# Shaping a minibinder against a cellobiose-specific IIA component

A glutamate sits on a helical face of the target, its charged side chain standing out among an alanine and two glycines. The target is the cellobiose-specific IIA component of a phosphotransferase system (PTS) from Mycoplasmatota, and its partner is an 83-residue minibinder.

Target sequence: MAKTWNFEEISFTIIAFAGEAKGHAMGAINAAKNGRFEEAENLIEEAEKSILTAEKTHMDIVSAEAGGEKITFPILFIHAEDQLLTTQTIILLAKEFIDVYKKIGK

Starting binder: MSFREAAEELVQATERYAEEDPDVSEDDRREVRRLADETREAVDEGSSKAYVLYLAQEAINEAIYARQDPEVKRKWRRLRDML

Predicted complex (target, then binder):
Amino acid sequence: MAKTWNFEEISFTIIAFAGEAKGHAMGAINAAKNGRFEEAENLIEEAEKSILTAEKTHMDIVSAEAGGEKITFPILFIHAEDQLLTTQTIILLAKEFIDVYKKIGK
Amino acid sequence: MSFREAAEELVQATERYAEEDPDVSEDDRREVRRLADETREAVDEGSSKAYVLYLAQEAINEAIYARQDPEVKRKWRRLRDML
Repeated sequence: MAKTWNFEEISFTIIAFAGEAKGHAMGAINAAKNGRFEEAENLIEEAEKSILTAEKTHMDIVSAEAGGEKITFPILFIHAEDQLLTTQTIILLAKEFIDVYKKIGK
Repeated sequence: MSFREAAEELVQATERYAEEDPDVSEDDRREVRRLADETREAVDEGSSKAYVLYLAQEAINEAIYARQDPEVKRKWRRLRDML
């Protein structure tokens, strides 16, 4: 069964969910900076939920290609992947910043 | 509620946040207004839901903490879930 991928829609969707996750991660750092650690942890949880949607969409395409589907994608999809990967990194660093602020008494 | 109505409510909430928060610069307020208008134009032109959602996100990003505002957050989730 041939599957038609709307890469424009997929790409903007990934970018939107990654952007949402990035916003939550940055908010978490700010909350931790101000000593609001429960809020910071909740924001990390929200960031992880948001980025999971983007990650699943990306994995569906990878799985289809691994299964033998021929996939051609536009430059916009590369931008979406950049946003996904950089946001994953930001979430990891936000967790580290929360730990730092906890240890210095903030 | 239609997608158009949800998009309009989101950009209005984003604009209100940017205008009312004293930590948002005038340059950022101007850019939020510009991107809100681009979002409205995209809706009027019949652009895809994903593209509209992307533009609305760009407006939110110009007011760095708008995403944590309760009204912006609620209206973002509503629009996102219509995708």

That glutamate is target E20, and its small neighbours are target A16, G19 and G23. The binder approaches with helices 3 and 4 and the loop between them. Below, target residues are labelled as such, and all others are the binder's.

All structures and binding outcomes here are computed, not measured. Each round makes replacements in the incumbent, the best design so far.

## Round 1: L to T at position 53, Y to N at position 65

The modelled interface after these replacements is plausibly as stable as before. L53 rests on target A16 and loop residue Y65 on target N30, whereas their smaller successors only graze the surface. Q57 gains a hydrogen bond to the backbone of target A16, while K73 loses its salt bridge to target E46. The changes may offset each other, and neither replacement is kept.

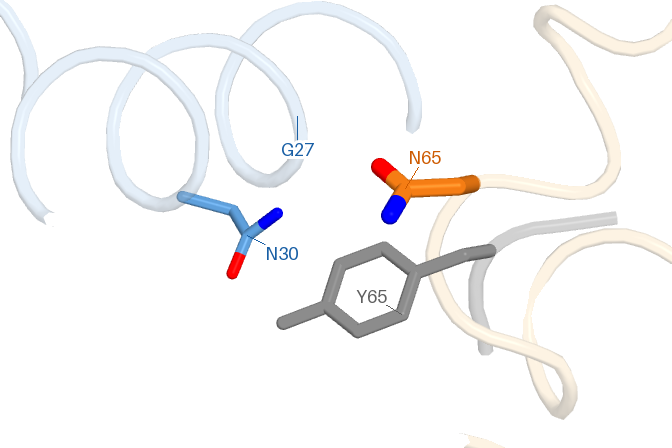
Y to N at position 65 near target G27 and N30, with the old side chain gray, the new one orange and target residues blue. Each close-up shows one of several predicted models, with close polar atoms joined by dashes; a bond that most other predictions lack is treated as absent in the text.

## Round 2: R to P at position 80, L to P at position 83

This variant is predicted to lose much of its affinity. R80, on helix 4, lies against target F17 and forms a salt bridge with target E20, while L83 makes only glancing contact. The variant cannot be placed reliably. Proline at 80 removes the charge and probably disturbs the helix.

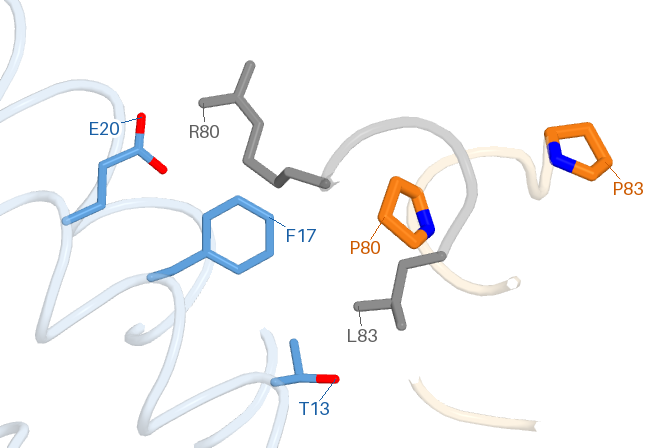
R to P at position 80 and L to P at position 83, with target T13, F17 and E20.

## Round 3: Y to K at position 51, Y to L at position 65

Carrying these replacements, the binder forms a predicted interaction stronger than the incumbent's. K51, on helix 3, keeps the tyrosine's contact with target F12, and L65 still meets target N30. I64 now settles against target G23, perhaps because a less bulky loop can approach more closely. Both replacements are carried forward.

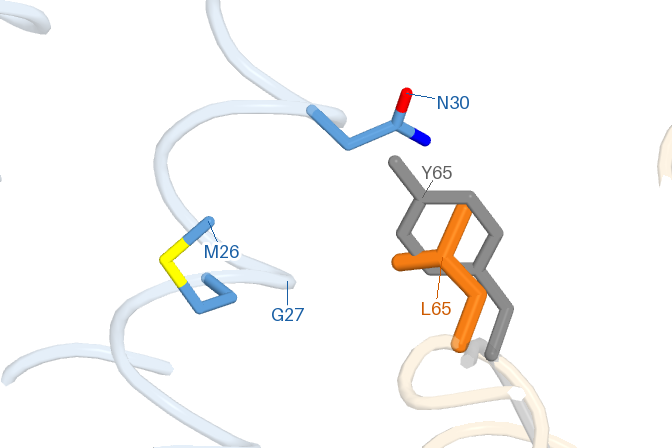
Y to L at position 65, with target M26, G27 and N30.

## Round 4: L to E at position 53, L to F at position 83

Given this pair, the binder is expected to bind far worse. L53 covers target A16 and L83 touches target T13, but the variant has no dependable pose. A carboxylate facing alanine's methyl group would shed water without gaining a partner, which may explain the loss.

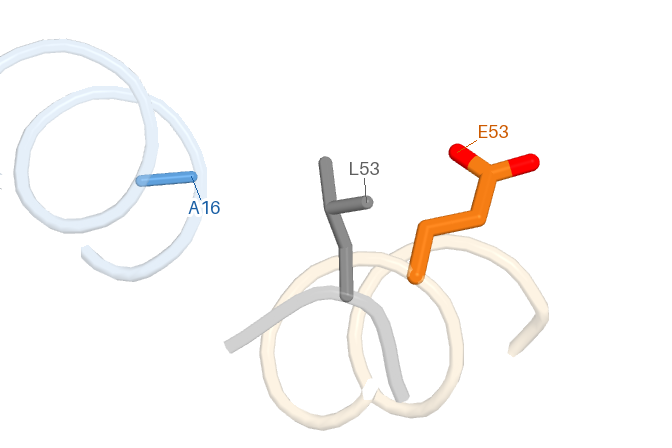
L to E at position 53, overlaid on the incumbent's pose beside target A16.

## Round 5: A to Y at position 50, W to N at position 76

The modelled interface after these changes is plausibly far less stable. A50 sits against target E9, while W76 spans target A16 and E20 and hydrogen-bonds to the latter. The new contacts are uncertain, but asparagine cannot supply an indole's broad surface, and tyrosine may crowd position 50.

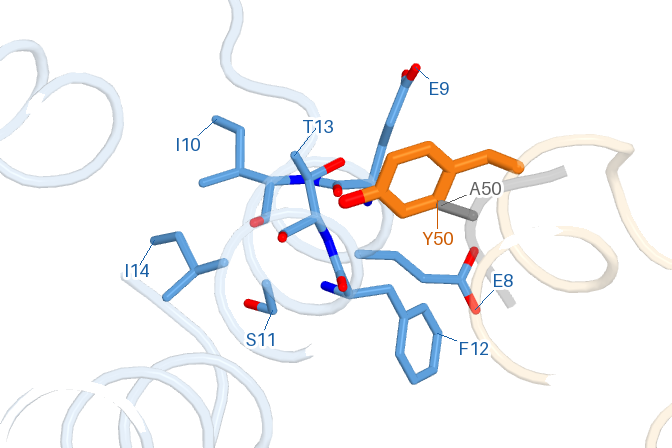
A to Y at position 50, overlaid on the incumbent's pose near target E9, F12 and T13.

## Round 6: Q to F at position 57, R to T at position 80

This variant suffers a large loss of predicted affinity. Q57, on helix 3, hydrogen-bonds to the backbone of target I15 and E20. Phenylalanine cannot make those bonds, nor can threonine replace R80's salt bridge. Either loss could explain why no convincing pose emerges.

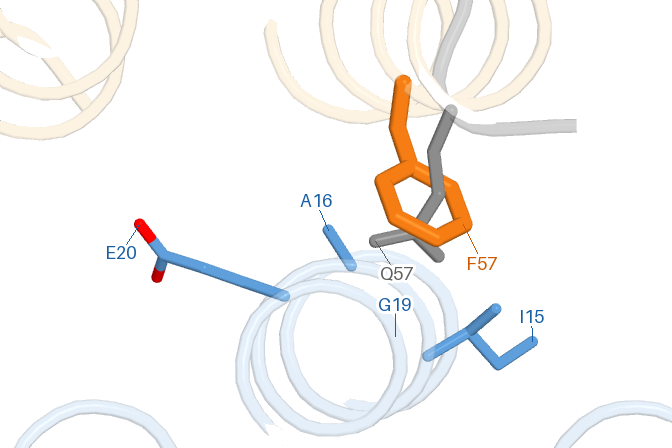
Q to F at position 57, with target I15, A16, G19 and E20.

## Round 7: Q to D at position 57, Q to I at position 68

With both glutamines replaced, the computed interaction is far weaker than the incumbent's. Q68 hydrogen-bonds to target H24 and the backbone of target G23, which isoleucine's side chain cannot do. Aspartate at 57 would bring negative charge near target E20, although without a reliable pose, repulsion is only an inference.

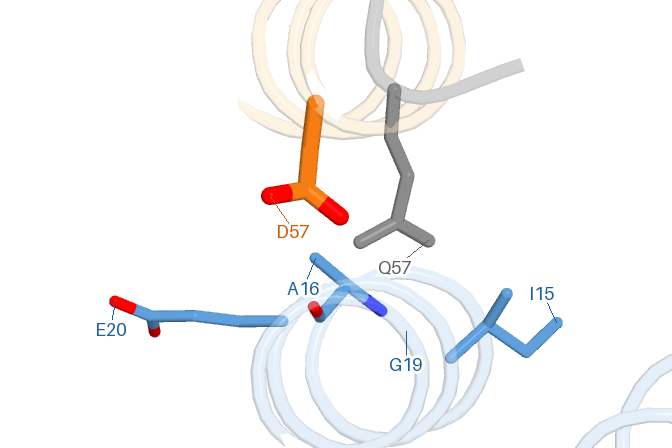
Q to D at position 57, overlaid on the incumbent's pose near target I15, A16, G19 and E20.

## Round 8: L to E at position 53, R to K at position 80

If given these replacements, the binder is predicted to bind far worse. Its placement is unresolved. Lysine preserves the charge that R80 offers target E20, so suspicion falls again on glutamate facing target A16, though lysine may contribute.

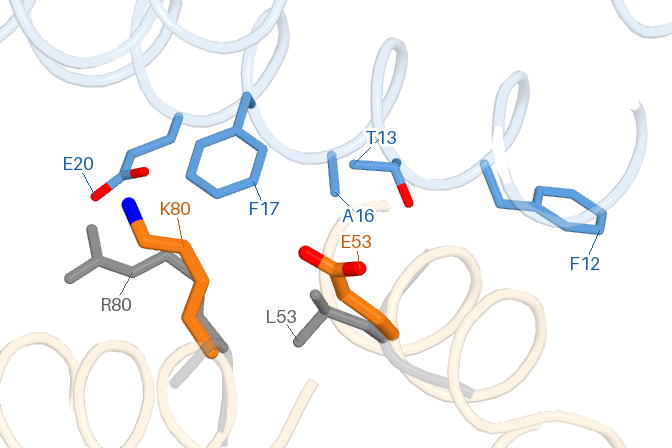
L to E at position 53 and R to K at position 80, overlaid on the incumbent's pose near target A16, F17 and E20.

## Round 9: L to F at position 65, Q to S at position 68

After these loop replacements, the modelled interface is plausibly less stable. F65 adds target G27 to its contact with target N30. However, S68 gives up glutamine's hydrogen bonds and merely brushes target L43, and I64 leaves target G23. The losses apparently outweigh the added packing.

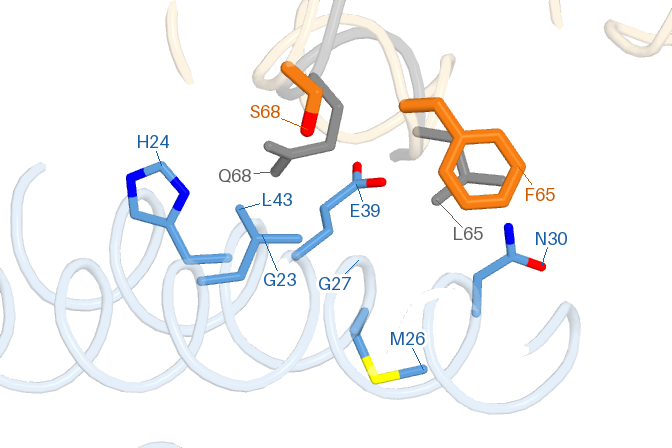
L to F at position 65 and Q to S at position 68, with target G23, H24, G27, N30 and L43.

## Round 10: A to K at position 50, K to Y at position 51

This variant loses predicted affinity. K50 gains a salt bridge to target E9 and joins Y51 against target F12. Elsewhere, L53 and L83 lose their packing, and W76 loses its hydrogen bond to target E20. An attractive local pairing may come at the expense of the wider fit.

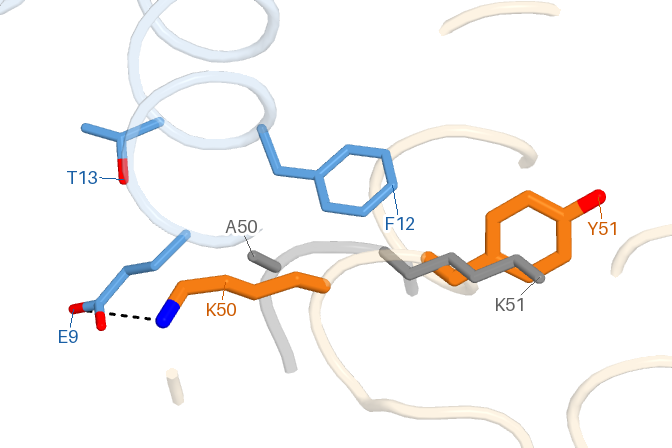
A to K at position 50 and K to Y at position 51, with target E9, F12 and T13.

## Round 11: A to Q at position 50, Q to F at position 57

Carrying this pair, the binder has a far weaker predicted interaction than the incumbent. No trustworthy pose is available. Phenylalanine again removes Q57's hydrogen-bonding group and may be too bulky beside target A16 and G19, while glutamine enlarges the residue facing target E9.

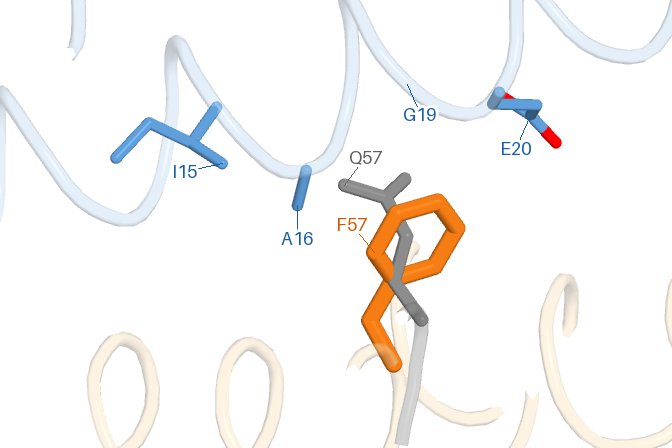
Q to F at position 57, with target I15, A16, G19 and E20.

## Round 12: K to G at position 51, R to A at position 80

With these replacements, the binder is expected to bind worse. The pose is uncertain, but the side chains that met target F12, F17 and E20 are cut away. Glycine may also loosen helix 3.

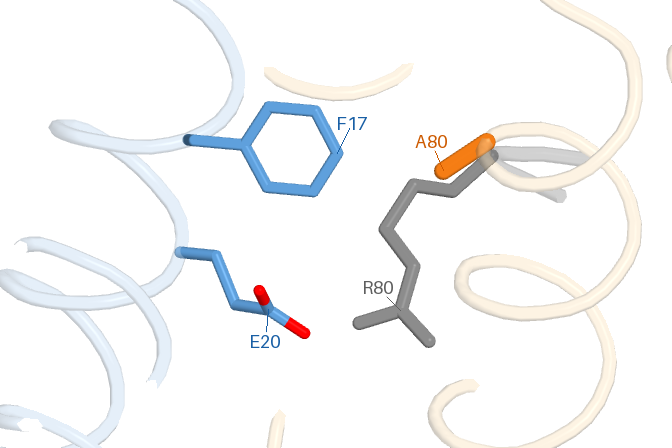
R to A at position 80, with target F17 and E20.

## Round 13: Y to S at position 54, R to Y at position 77

The modelled interface after this pair is plausibly far more stable. S54 keeps contact with target F12 but releases target I15. On helix 4, position 77 trades a salt bridge with target E46 for a hydrogen bond to target H24. N61 now bonds to the backbone of target G19, and I64 reaches target K22, although Q68 loses its backbone bond and L83 its packing. Less bulk at 54 may let helix 3 seat better. Both replacements are carried forward.

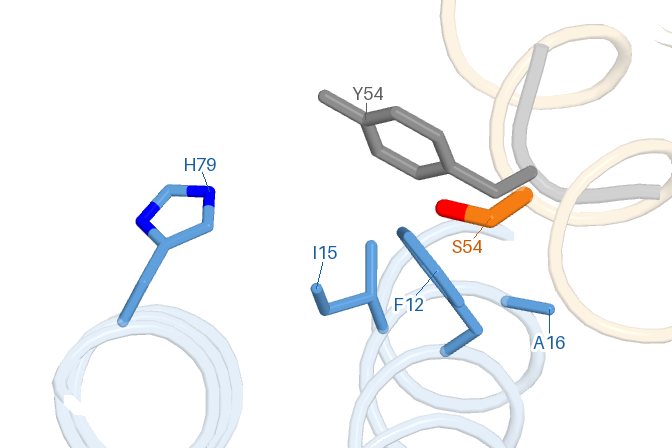
Y to S at position 54, with target F12, I15, A16 and H79.

## Round 14: Q to S at position 57, R to P at position 67

This variant gains predicted affinity. Q57 by now only rests on target A16, and serine barely reaches the surface. R67 lay across target E20, G23 and H24, while P67 keeps just the glycine. S54 reaches target I15, and Q68 bonds to the backbone of target G23 and meets target G27, though L53 and I64 lose contacts. Proline may steady the loop, but the contacts alone do not explain the gain. Both replacements join the incumbent.

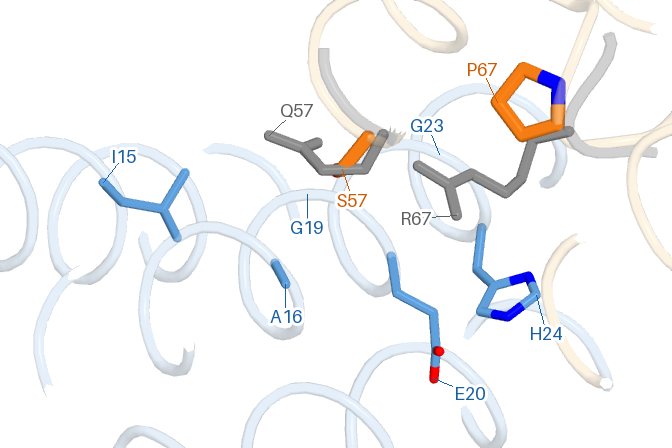
Q to S at position 57 and R to P at position 67, with target A16, E20, G23 and H24.

## Round 15: S to Y at position 54, R to K at position 80

Carrying these changes, the binder forms a weaker computed interaction than the incumbent. Y54 touches target F12 and I15 as serine does, and K80 retains the salt bridge to target E20. A50 loses target F12, but L53, S57 and Q68 gain contacts, so the contacts offer no clear explanation.

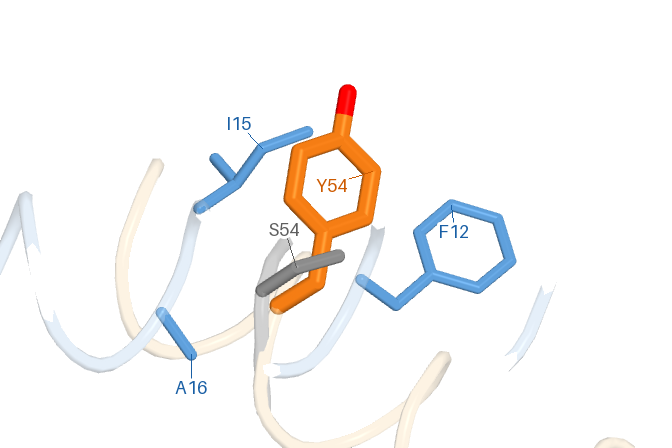
S to Y at position 54, with target F12, I15 and A16.

## Round 16: S to A at position 57, L to K at position 65

Given these replacements, the binder is predicted to bind far worse. It finds no reliable pose. Alanine removes a hydroxyl near target A16 and G19, and lysine introduces charge where leucine lay against target N30. Either could be responsible.

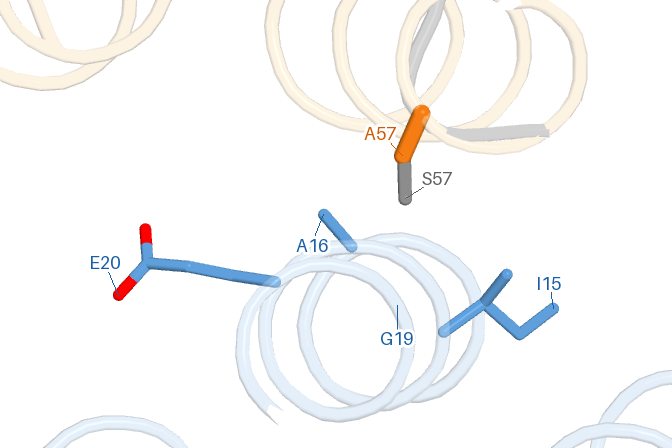
S to A at position 57, overlaid on the incumbent's pose near target I15, A16, G19 and E20.

## Round 17: A to Y at position 50, K to W at position 51

With both aromatics, the modelled interface is plausibly far less stable. Position 50 still touches target E9 and F12, and position 51 still touches target F12. These unchanged partners leave the drop unexplained, though crowding is possible.

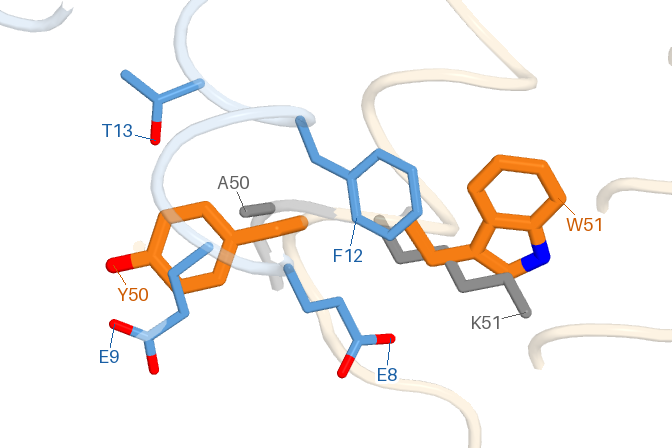
A to Y at position 50 and K to W at position 51, with target E8, E9, F12 and T13.

## Round 18: P to Y at position 67, Q to L at position 68

This variant roughly keeps its predicted affinity. Y67 extends from target G23 to target G19 and E20. L68 retains packing against target G27 and L43 but lacks glutamine's hydrogen bond. S57 gains a backbone bond to target A16, while I64 and Y77 lose packing. The trade appears even, and the incumbent stays.

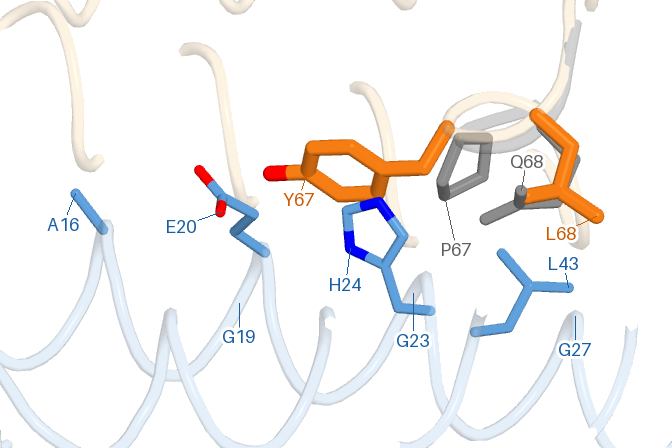
P to Y at position 67 and Q to L at position 68, with target G19, E20, G23, G27 and L43.

## The resulting design

The best design is that of round 14, predicted to bind far better than the start. It carries K51 and L65 from round 3, S54 and Y77 from round 13, and its own S57 and P67.

Final binder: MSFREAAEELVQATERYAEEDPDVSEDDRREVRRLADETREAVDEGSSKAKVLSLASEAINEAILAPQDPEVKRKWYRLRDML

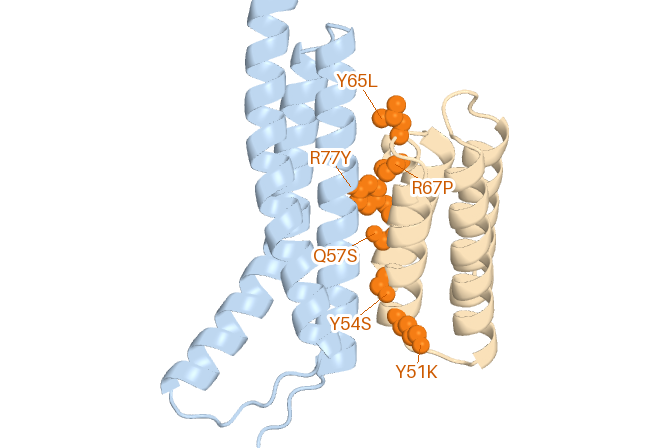
The whole final complex, with the target pale blue, the binder pale orange and side chains that differ from the start as orange spheres.

## What this target wants

Because replacements come in pairs, preferences at single positions remain inferences. On helix 4, the predictions favor surrounding target E20 with hydrogen-bonding aromatics and a positive charge. W76 bonds to it, Y77 lies against it while bonding to target H24, and R80 supplies the salt bridge while covering target F17.

On helix 3, they favor small residues at 50, 54 and 57, with flexible K51 beside target F12 and the amide of N61 bonding to the backbone of target G19. In the loop, they favor nonpolar I64, L65 and P67 against target M26, N30 and G23, respectively. Position 68 seems to need enough length to reach target G27 and L43, and tyrosine at 67 with leucine at 68 is tolerated.

The predictions disfavor variants that enlarge A50, put an acid at 53 or 57, put phenylalanine at 57, pair A57 with K65, or give up W76 or R80.